Side-chain recognition between a helical minibinder and a bacterial cupin

The starting design is a helical minibinder of 83 residues that lies across the β-strands of its target, a bacterial (S)-ureidoglycine aminohydrolase cupin domain-containing protein. All structures and outcomes described here are computed, and none comes from an experiment.

Target sequence: MSAADTVQMLTEDPNRAVTPTLSDYDAHSEGWSETEFQVETGPSTVAGRWVGEPGWVEFDSWPYREFCVIVSGRVAVESSDGTQRFEYGPGDAFTIPQGFSGRWVTLEPTRKVFIGVTE

Starting binder: SEEEEAERKKRNGKEFKEIVDMMRATLAANPEVAEGKYEMLREGEEEFKKLNADEQEKLFEEYAMKFAKLFAEVELLEMARAQ

The predicted pose of the binder on its target:
């Protein structure tokens, strides 16, 4: 076994780009575009970068806990019951709790970092 | 139940170790942001051992957010160097 079997952190390497499956969303805007770049991974945890273009997705019961910081751009998170809307811009840190249902809106071309934790 | 508490603490311990290990790897790769942070991780590991399951889950959330902020700091440095 080679000693070169170590985890590598690669910035925006096309070979590490992942596009989330659109069928996992309840609905999405026409032409929804997002790309995730996983930088560190573990059995139940991923750390990565995310890039998205303006648009929106709707989801029901988000399947993991996500910790986010917006690096550039602007997004909104809206609850499905219509009672809450939060906007986040550069430097803002927030979480999307497991089980959250709502809409993610990319208001401008946006870059964020995230930590995703699955149970 | 006591069994449920023990199972939660076992799961919590695996999650916390994983996030701390990932933070250590990030710090090793980015020494510019590392000052004081190795001690913070060591302190968190010692604190974690003393806590019940609810408190462990709260500490995990604090450290996961610390990691997200560390990762954002690294991203900003990389963007600045690319300018």
């Amino acid at each position: 076994m080679s000693a070169a079997d170590t985890v590598q952190m690669l910035t925006e390497d096309p070979n590490r780009a992942v596009t989330p499956t659109l069928s996992d969303y309840d609905a999405h805007s026409e032409g929804w575009s997002e790309t995730e770049f996983q930088v560190e991974t573990g059995p139940s945890t991923v750390a990565g970068r995310w890039v998205g273009e303006p648009g929106w997705v709707e989801f029901d019961s988000w399947p993991y806990r996500e910790f986010c910081v917006i690096v550039s751009g602007r997004v909104a998170v809206e609850s499905s019951d219509g009672t809450q809307r939060f906007e986040y811009g550069p430097g803002d840190a927030f979480t999307i709790p497991q089980g959250f249902s709502g809409r993610w809106v990319t208001l401008e071309p946006t870059r964020k970092v995230f930590i995703g934790v699955t149970e | 139940s006591e069994e449920e508490e023990a199972e939660r603490k076992k799961r919590n311990g695996k999650e916390f170790k994983e996030i701390v290990d990932m933070m250590r790897a990030t710090l090793a790769a980015n020494p510019e942001v590392a000052e004081g942070k190795y001690e913070m991780l060591r302190e968190g590991e010692e604190e974690f051992k003393k806590l019940n399951a609810d408190e462990q889950e709260k500490l995990f959330e604090e450290y996961a957010m610390k990691f997200a902020k560390l990762f954002a700091e690294v991203e900003l440095l990389e963007m600045a160097r690319a300018q």

Helix 3 of the binder supplies most of the interface. Its Phe60, Ala64, Met65, Phe67, Ala68 and Phe71 cover a largely nonpolar surface that includes target Ala47, Phe67, Val113, Ile115 and Val117. Salt bridges flank this patch: binder Glu15 and Glu61 pair with target Arg65, while binder Glu75 and Glu78 pair with target Arg49. From helix 1, binder Glu18 forms hydrogen bonds to target Ser44 and Thr45. Each step makes a mutation in the parent sequence, meaning the best design up to that point.

Step 1. Glu57Lys, in helix 3, outperforms the starting design in silico and is carried forward. Neither side chain holds a lasting contact with the target, so direct interactions do not explain the gain. A longer-range attraction to this acidic target is one possibility.

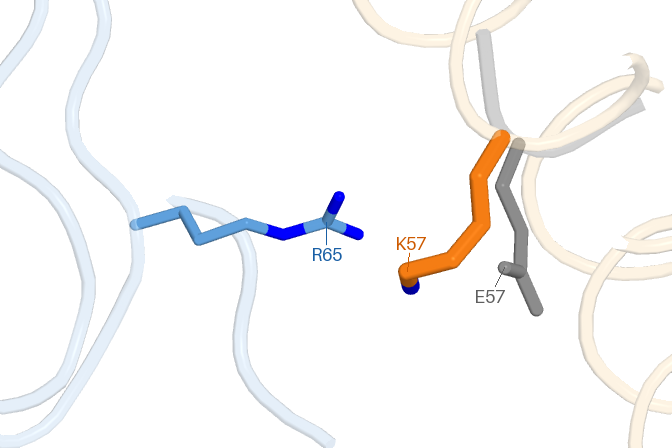
Glu57Lys is shown with target Arg65, with the old side chain in gray, the new one in orange and the target residue in blue. In every panel, a dashed line is a polar contact in that particular model; a bond that most other predictions lack is treated as absent in the text.

Step 2. With Met65Tyr, in helix 3, predicted affinity decreases sharply. The methionine rests against target Phe67, Ala93 and Phe94, whereas the tyrosine variant cannot be placed reliably on the target. A rigid, hydroxyl-bearing ring probably fits poorly where a flexible nonpolar chain can adapt.

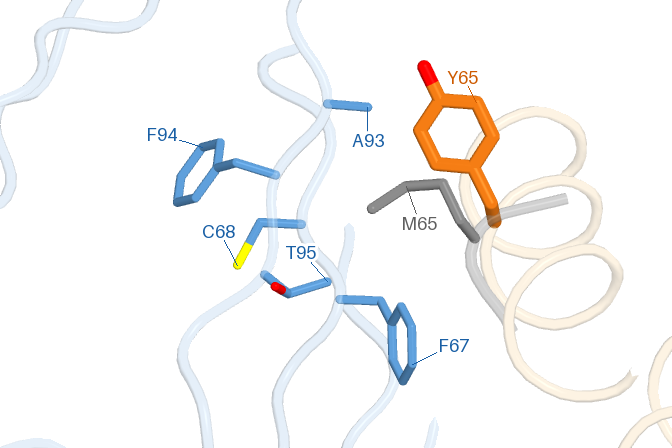
Met65Tyr is shown with target Phe67, Ala93, Phe94 and their neighbors.

Step 3. Phe60Trp, also in helix 3, comes out far behind in the prediction. Phenylalanine touches target Arg65 and Val117, but tryptophan keeps only the valine. The binder shifts, and its Phe71 loses contact with target Gly48, suggesting that the larger ring disturbs the seating of the helix.

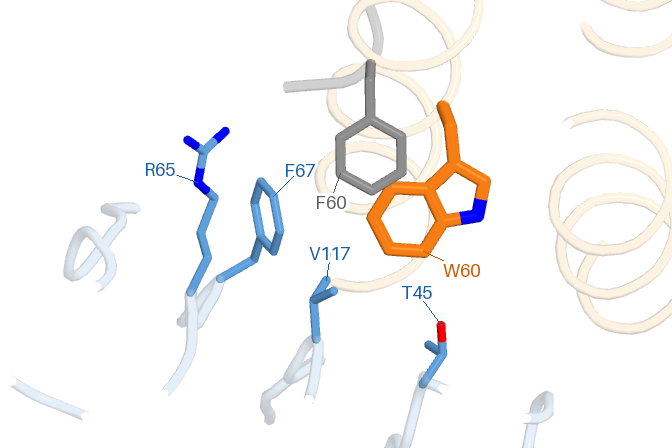
Phe60Trp appears with target Thr45, Arg65, Phe67 and Val117.

Step 4. The helix 3 variant Lys57Tyr is expected to be a weaker binder than the parent sequence. Where lysine has no steady partner, tyrosine lies against target Arg65 and forms a hydrogen bond to it. However, binder Ala68 parts from target Phe67, and that loss or the missing positive charge may outweigh the added bond.

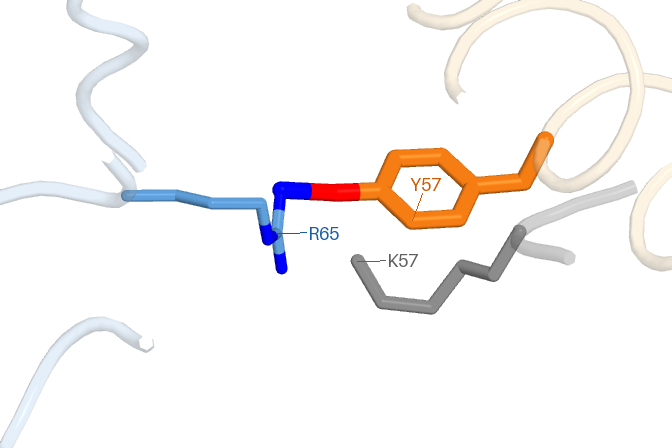
Lys57Tyr is drawn beside target Arg65.

Step 5. Glu61Ile, in helix 3, leaves predicted affinity about the same and is not retained. Isoleucine replaces the salt bridge to target Arg65 with packing and still touches target Phe67, although binder Ala68 loses contact with that ring. The salt bridge appears dispensable when nonpolar contact takes its place.

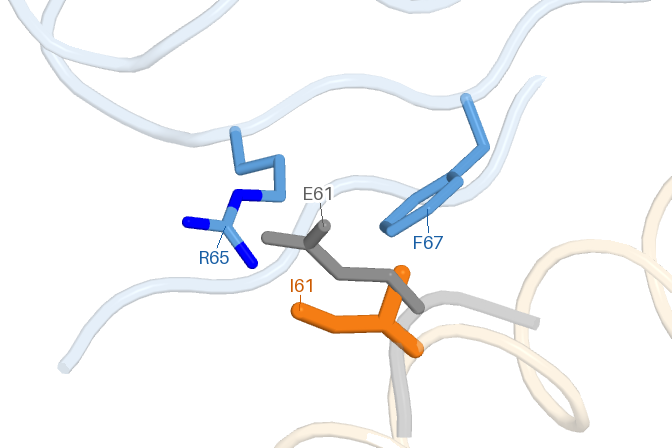
Glu61Ile is shown with target Arg65 and Phe67.

Step 6. Ile19Pro, in helix 1, underperforms by a wide margin in silico. Isoleucine only grazes target Ile115, yet the proline variant has no well-defined bound arrangement. Proline lacks the amide hydrogen used in helical hydrogen bonding, so a distorted helix is a likelier cause than the loss of so light a contact.

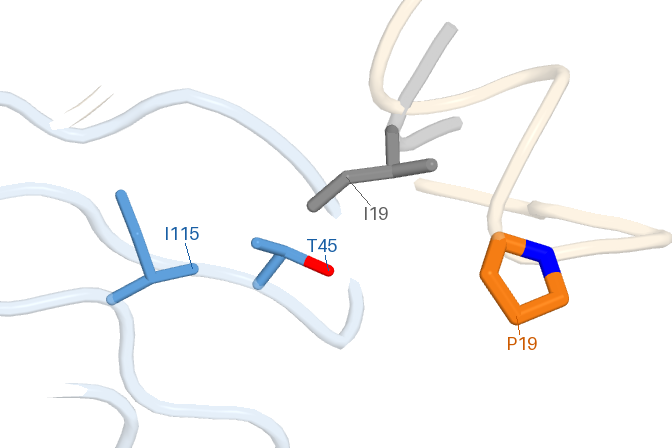
Ile19Pro is superimposed on the parent pose, with target Thr45 and Ile115.

Step 7. Predicted affinity falls steeply with Phe60Glu, in helix 3. The parent's ring lies against target Arg65 and Val117, and although glutamate could in principle pair with the arginine, no dependable complex emerges. Taken with the tryptophan result, this suggests that the site needs a nonpolar side chain of limited size.

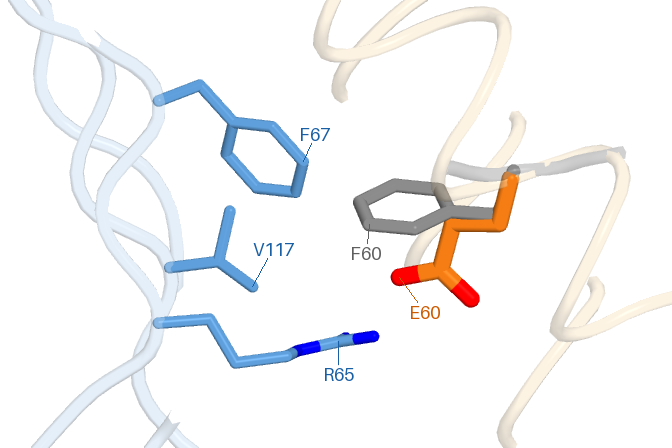
Phe60Glu is overlaid on the parent pose, with target Arg65, Phe67 and Val117.

Step 8. Glu75Arg, late in helix 3, is expected to give a much weaker binder. In the parent sequence, glutamate forms a salt bridge with target Arg49 and touches target Val113. With arginine, the binder's placement becomes uncertain, plausibly because a positive charge now faces target Arg49 and the nearby Arg111.

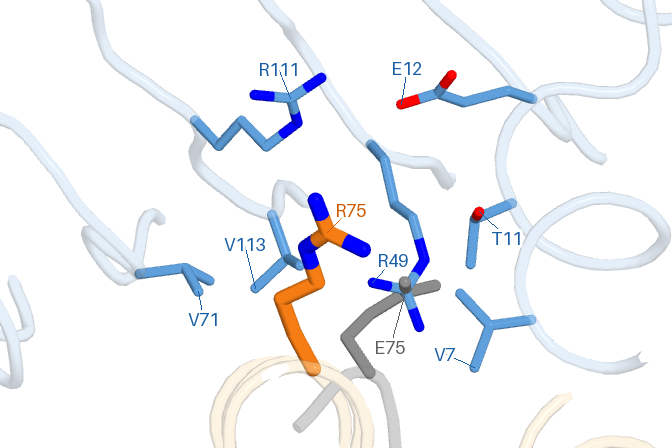
Glu75Arg appears among target residues including Glu12, Arg49, Arg111 and Val113.

Step 9. Met22Tyr, in helix 1, comes out behind in the prediction. Methionine contacts target Thr41 and Thr45, while tyrosine keeps Thr41, leaves Thr45 and reaches target Val7, Gln8 and Val39. The wider reach brings no benefit, perhaps because the fit against Thr45 matters more.

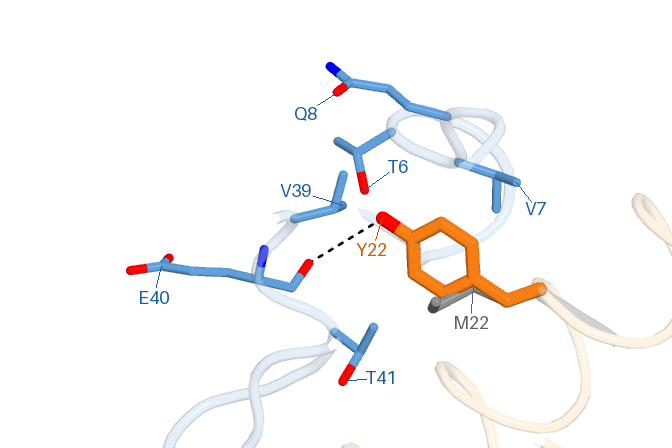
Met22Tyr is shown with target Val7, Gln8, Val39 and Thr41, with the parent binder overlaid on the variant's pose.

Step 10. With Phe71Met, in helix 3, predicted affinity increases greatly, and the variant becomes the parent sequence. Both side chains touch target Ala47 and Val113, but methionine exchanges target Leu10 and Gly48 for Ile115. Binder Ile19 also settles against Ile115, while binder Ala68 loses target Phe67. The flexible chain may follow this surface of branched side chains better than a flat ring does.

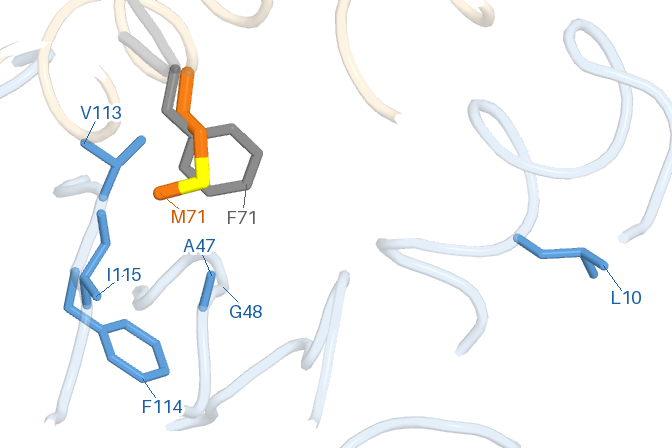
Phe71Met is drawn with target Leu10, Ala47, Gly48, Val113, Phe114 and Ile115.

Step 11. Glu15Ile, in helix 1, comes out ahead in the prediction and is kept. A salt bridge to target Arg65 gives way to packing against target Val117 and Glu119. Binder Lys57 and Phe60 now reach Glu119 too, and binder Glu18 gains packing with target Ser44. Meanwhile, binder Ile19 leaves target Ile115, and binder Met22 leaves target Glu40 and Thr41. The benefit may come from covering the valine and removing a negative charge near Glu119.

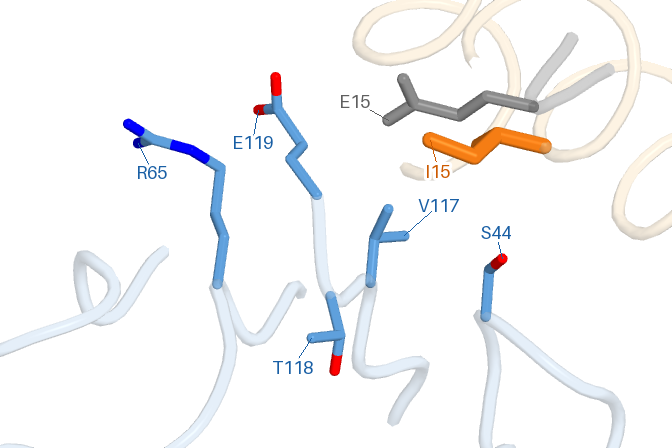
Glu15Ile is shown with target Ser44, Arg65, Val117, Thr118 and Glu119.

Step 12. Ala64Ile, in helix 3, underperforms the new parent sequence in silico. Isoleucine meets target Phe67 and Ile115 just as alanine does, but binder Ile15, Lys57 and Phe60 all lose contact with target Glu119. The added bulk probably props the helix away from the target.

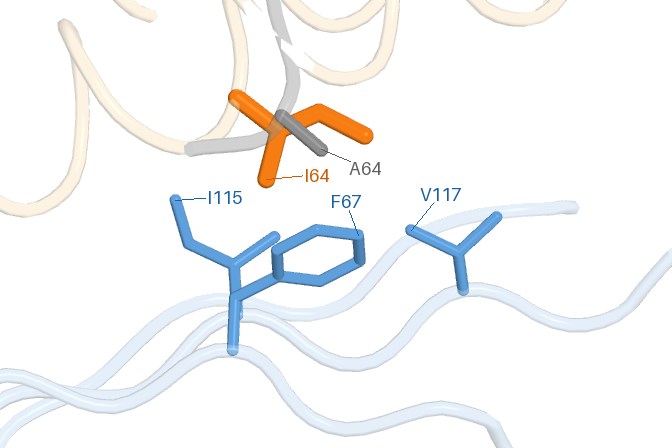
Ala64Ile appears with target Phe67, Ile115 and Val117.

Step 13. Ala64Phe, at the same position, causes a large decrease in predicted affinity. The ring adds target Thr45 and Val117 to alanine's partners. However, binder Ile15 loses target Glu119, and binder Glu18 loses both its contact with target Pro43 and its hydrogen bond to the backbone of target Ser44. Both replacements point to a space best suited to a small residue.

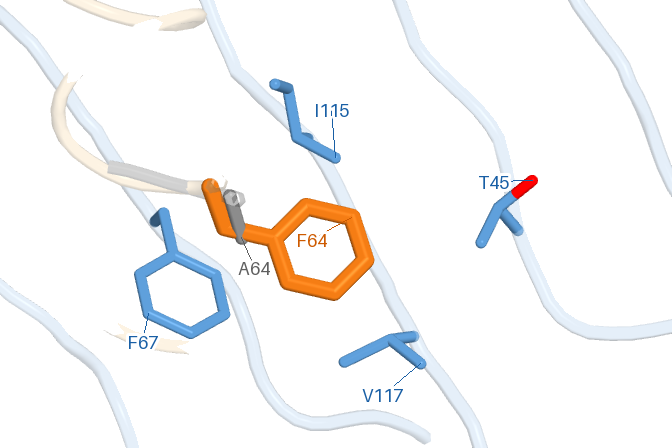
Ala64Phe is drawn with target Thr45, Phe67, Ile115 and Val117.

Step 14. Glu61Pro, in helix 3, comes out level in the prediction, so the parent sequence stands. Proline touches target Arg65 and Phe67 without glutamate's salt bridge, and binder Lys57 loses contact with target Glu119. Relief of the repulsion between binder Glu61 and target Glu119 may offset these losses, though the contacts do not explain why the helix tolerates proline here.

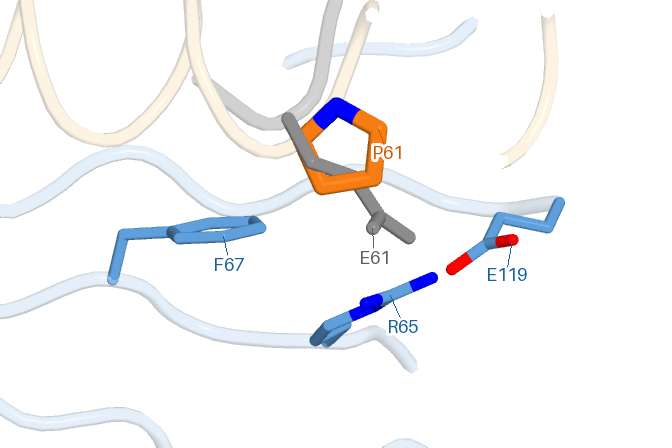
Glu61Pro is shown with target Arg65, Phe67 and Glu119.

Step 15. Ala72Tyr, in helix 3, makes no appreciable difference in silico and is not carried forward. Tyrosine keeps alanine's contact with target Val69 and adds target Val71 and Gly91. Binder Glu75 gains target Val113 but loses its salt bridge to target Arg111, and binder Leu76 separates from target Val71. The gains and losses seem to cancel.

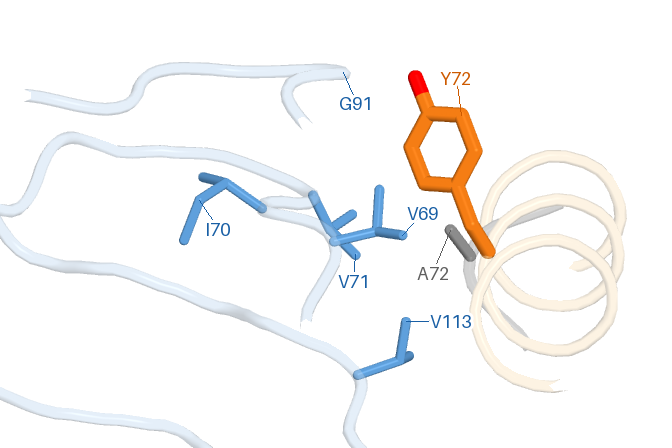
Ala72Tyr appears with target Val69, Ile70, Val71, Gly91 and Val113.

Step 16. Predicted affinity is essentially unchanged by Pro31Val, in a binder loop, and proline stays. Neither residue makes a persistent contact with the target, consistent with a position outside the interface.

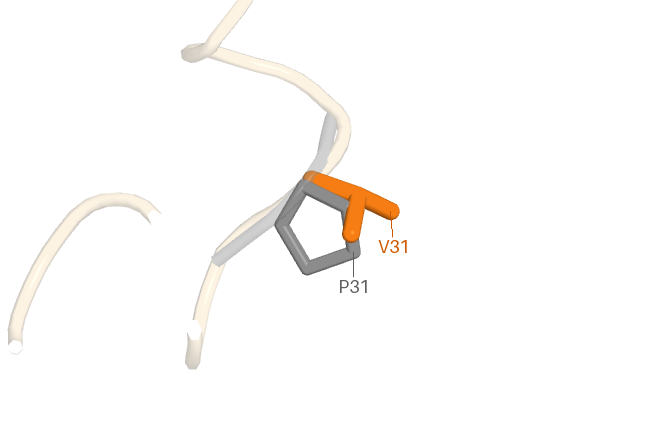
Pro31Val is shown with no target residue near enough to draw.

The best design of the series combines Glu15Ile, Glu57Lys and Phe71Met. It is expected to be a far stronger binder than the starting design, and its interface is modelled with confidence.

Final binder: SEEEEAERKKRNGKIFKEIVDMMRATLAANPEVAEGKYEMLREGEEEFKKLNADEQKKLFEEYAMKFAKLMAEVELLEMARAQ

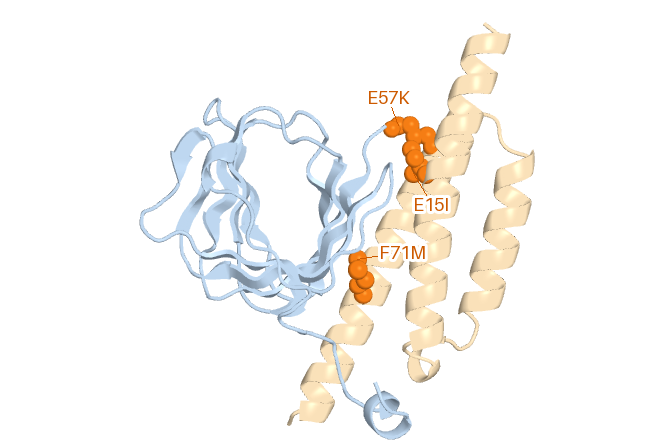
The final complex is shown with the target in pale blue, the binder in pale orange and the side chains that differ from the start as orange spheres.

Against this target, the predictions favor nonpolar side chains closely matched in size to the surface of the strands. On helix 3, that means flexible methionines at 65 and 71, phenylalanine at 60 and a small alanine at 64. On helix 1, it means isoleucine at 15, against target Val117, and methionine at 22, against target Thr45.

Around this core, the predictions favor an acid at binder position 75, facing target Arg49 and Arg111, and lysine at 57, which pairs with target Glu119 in the final model. Binder Glu18 and Glu78 supply further polar contacts, though no mutation tests them, and positions 31, 61 and 72 tolerate the replacements tried. The binder changes predicted to be worth avoiding are extra bulk at 60 or 64, an acid at 60, tyrosine at 22, 57 or 65, a positive charge at 75 and proline at 19.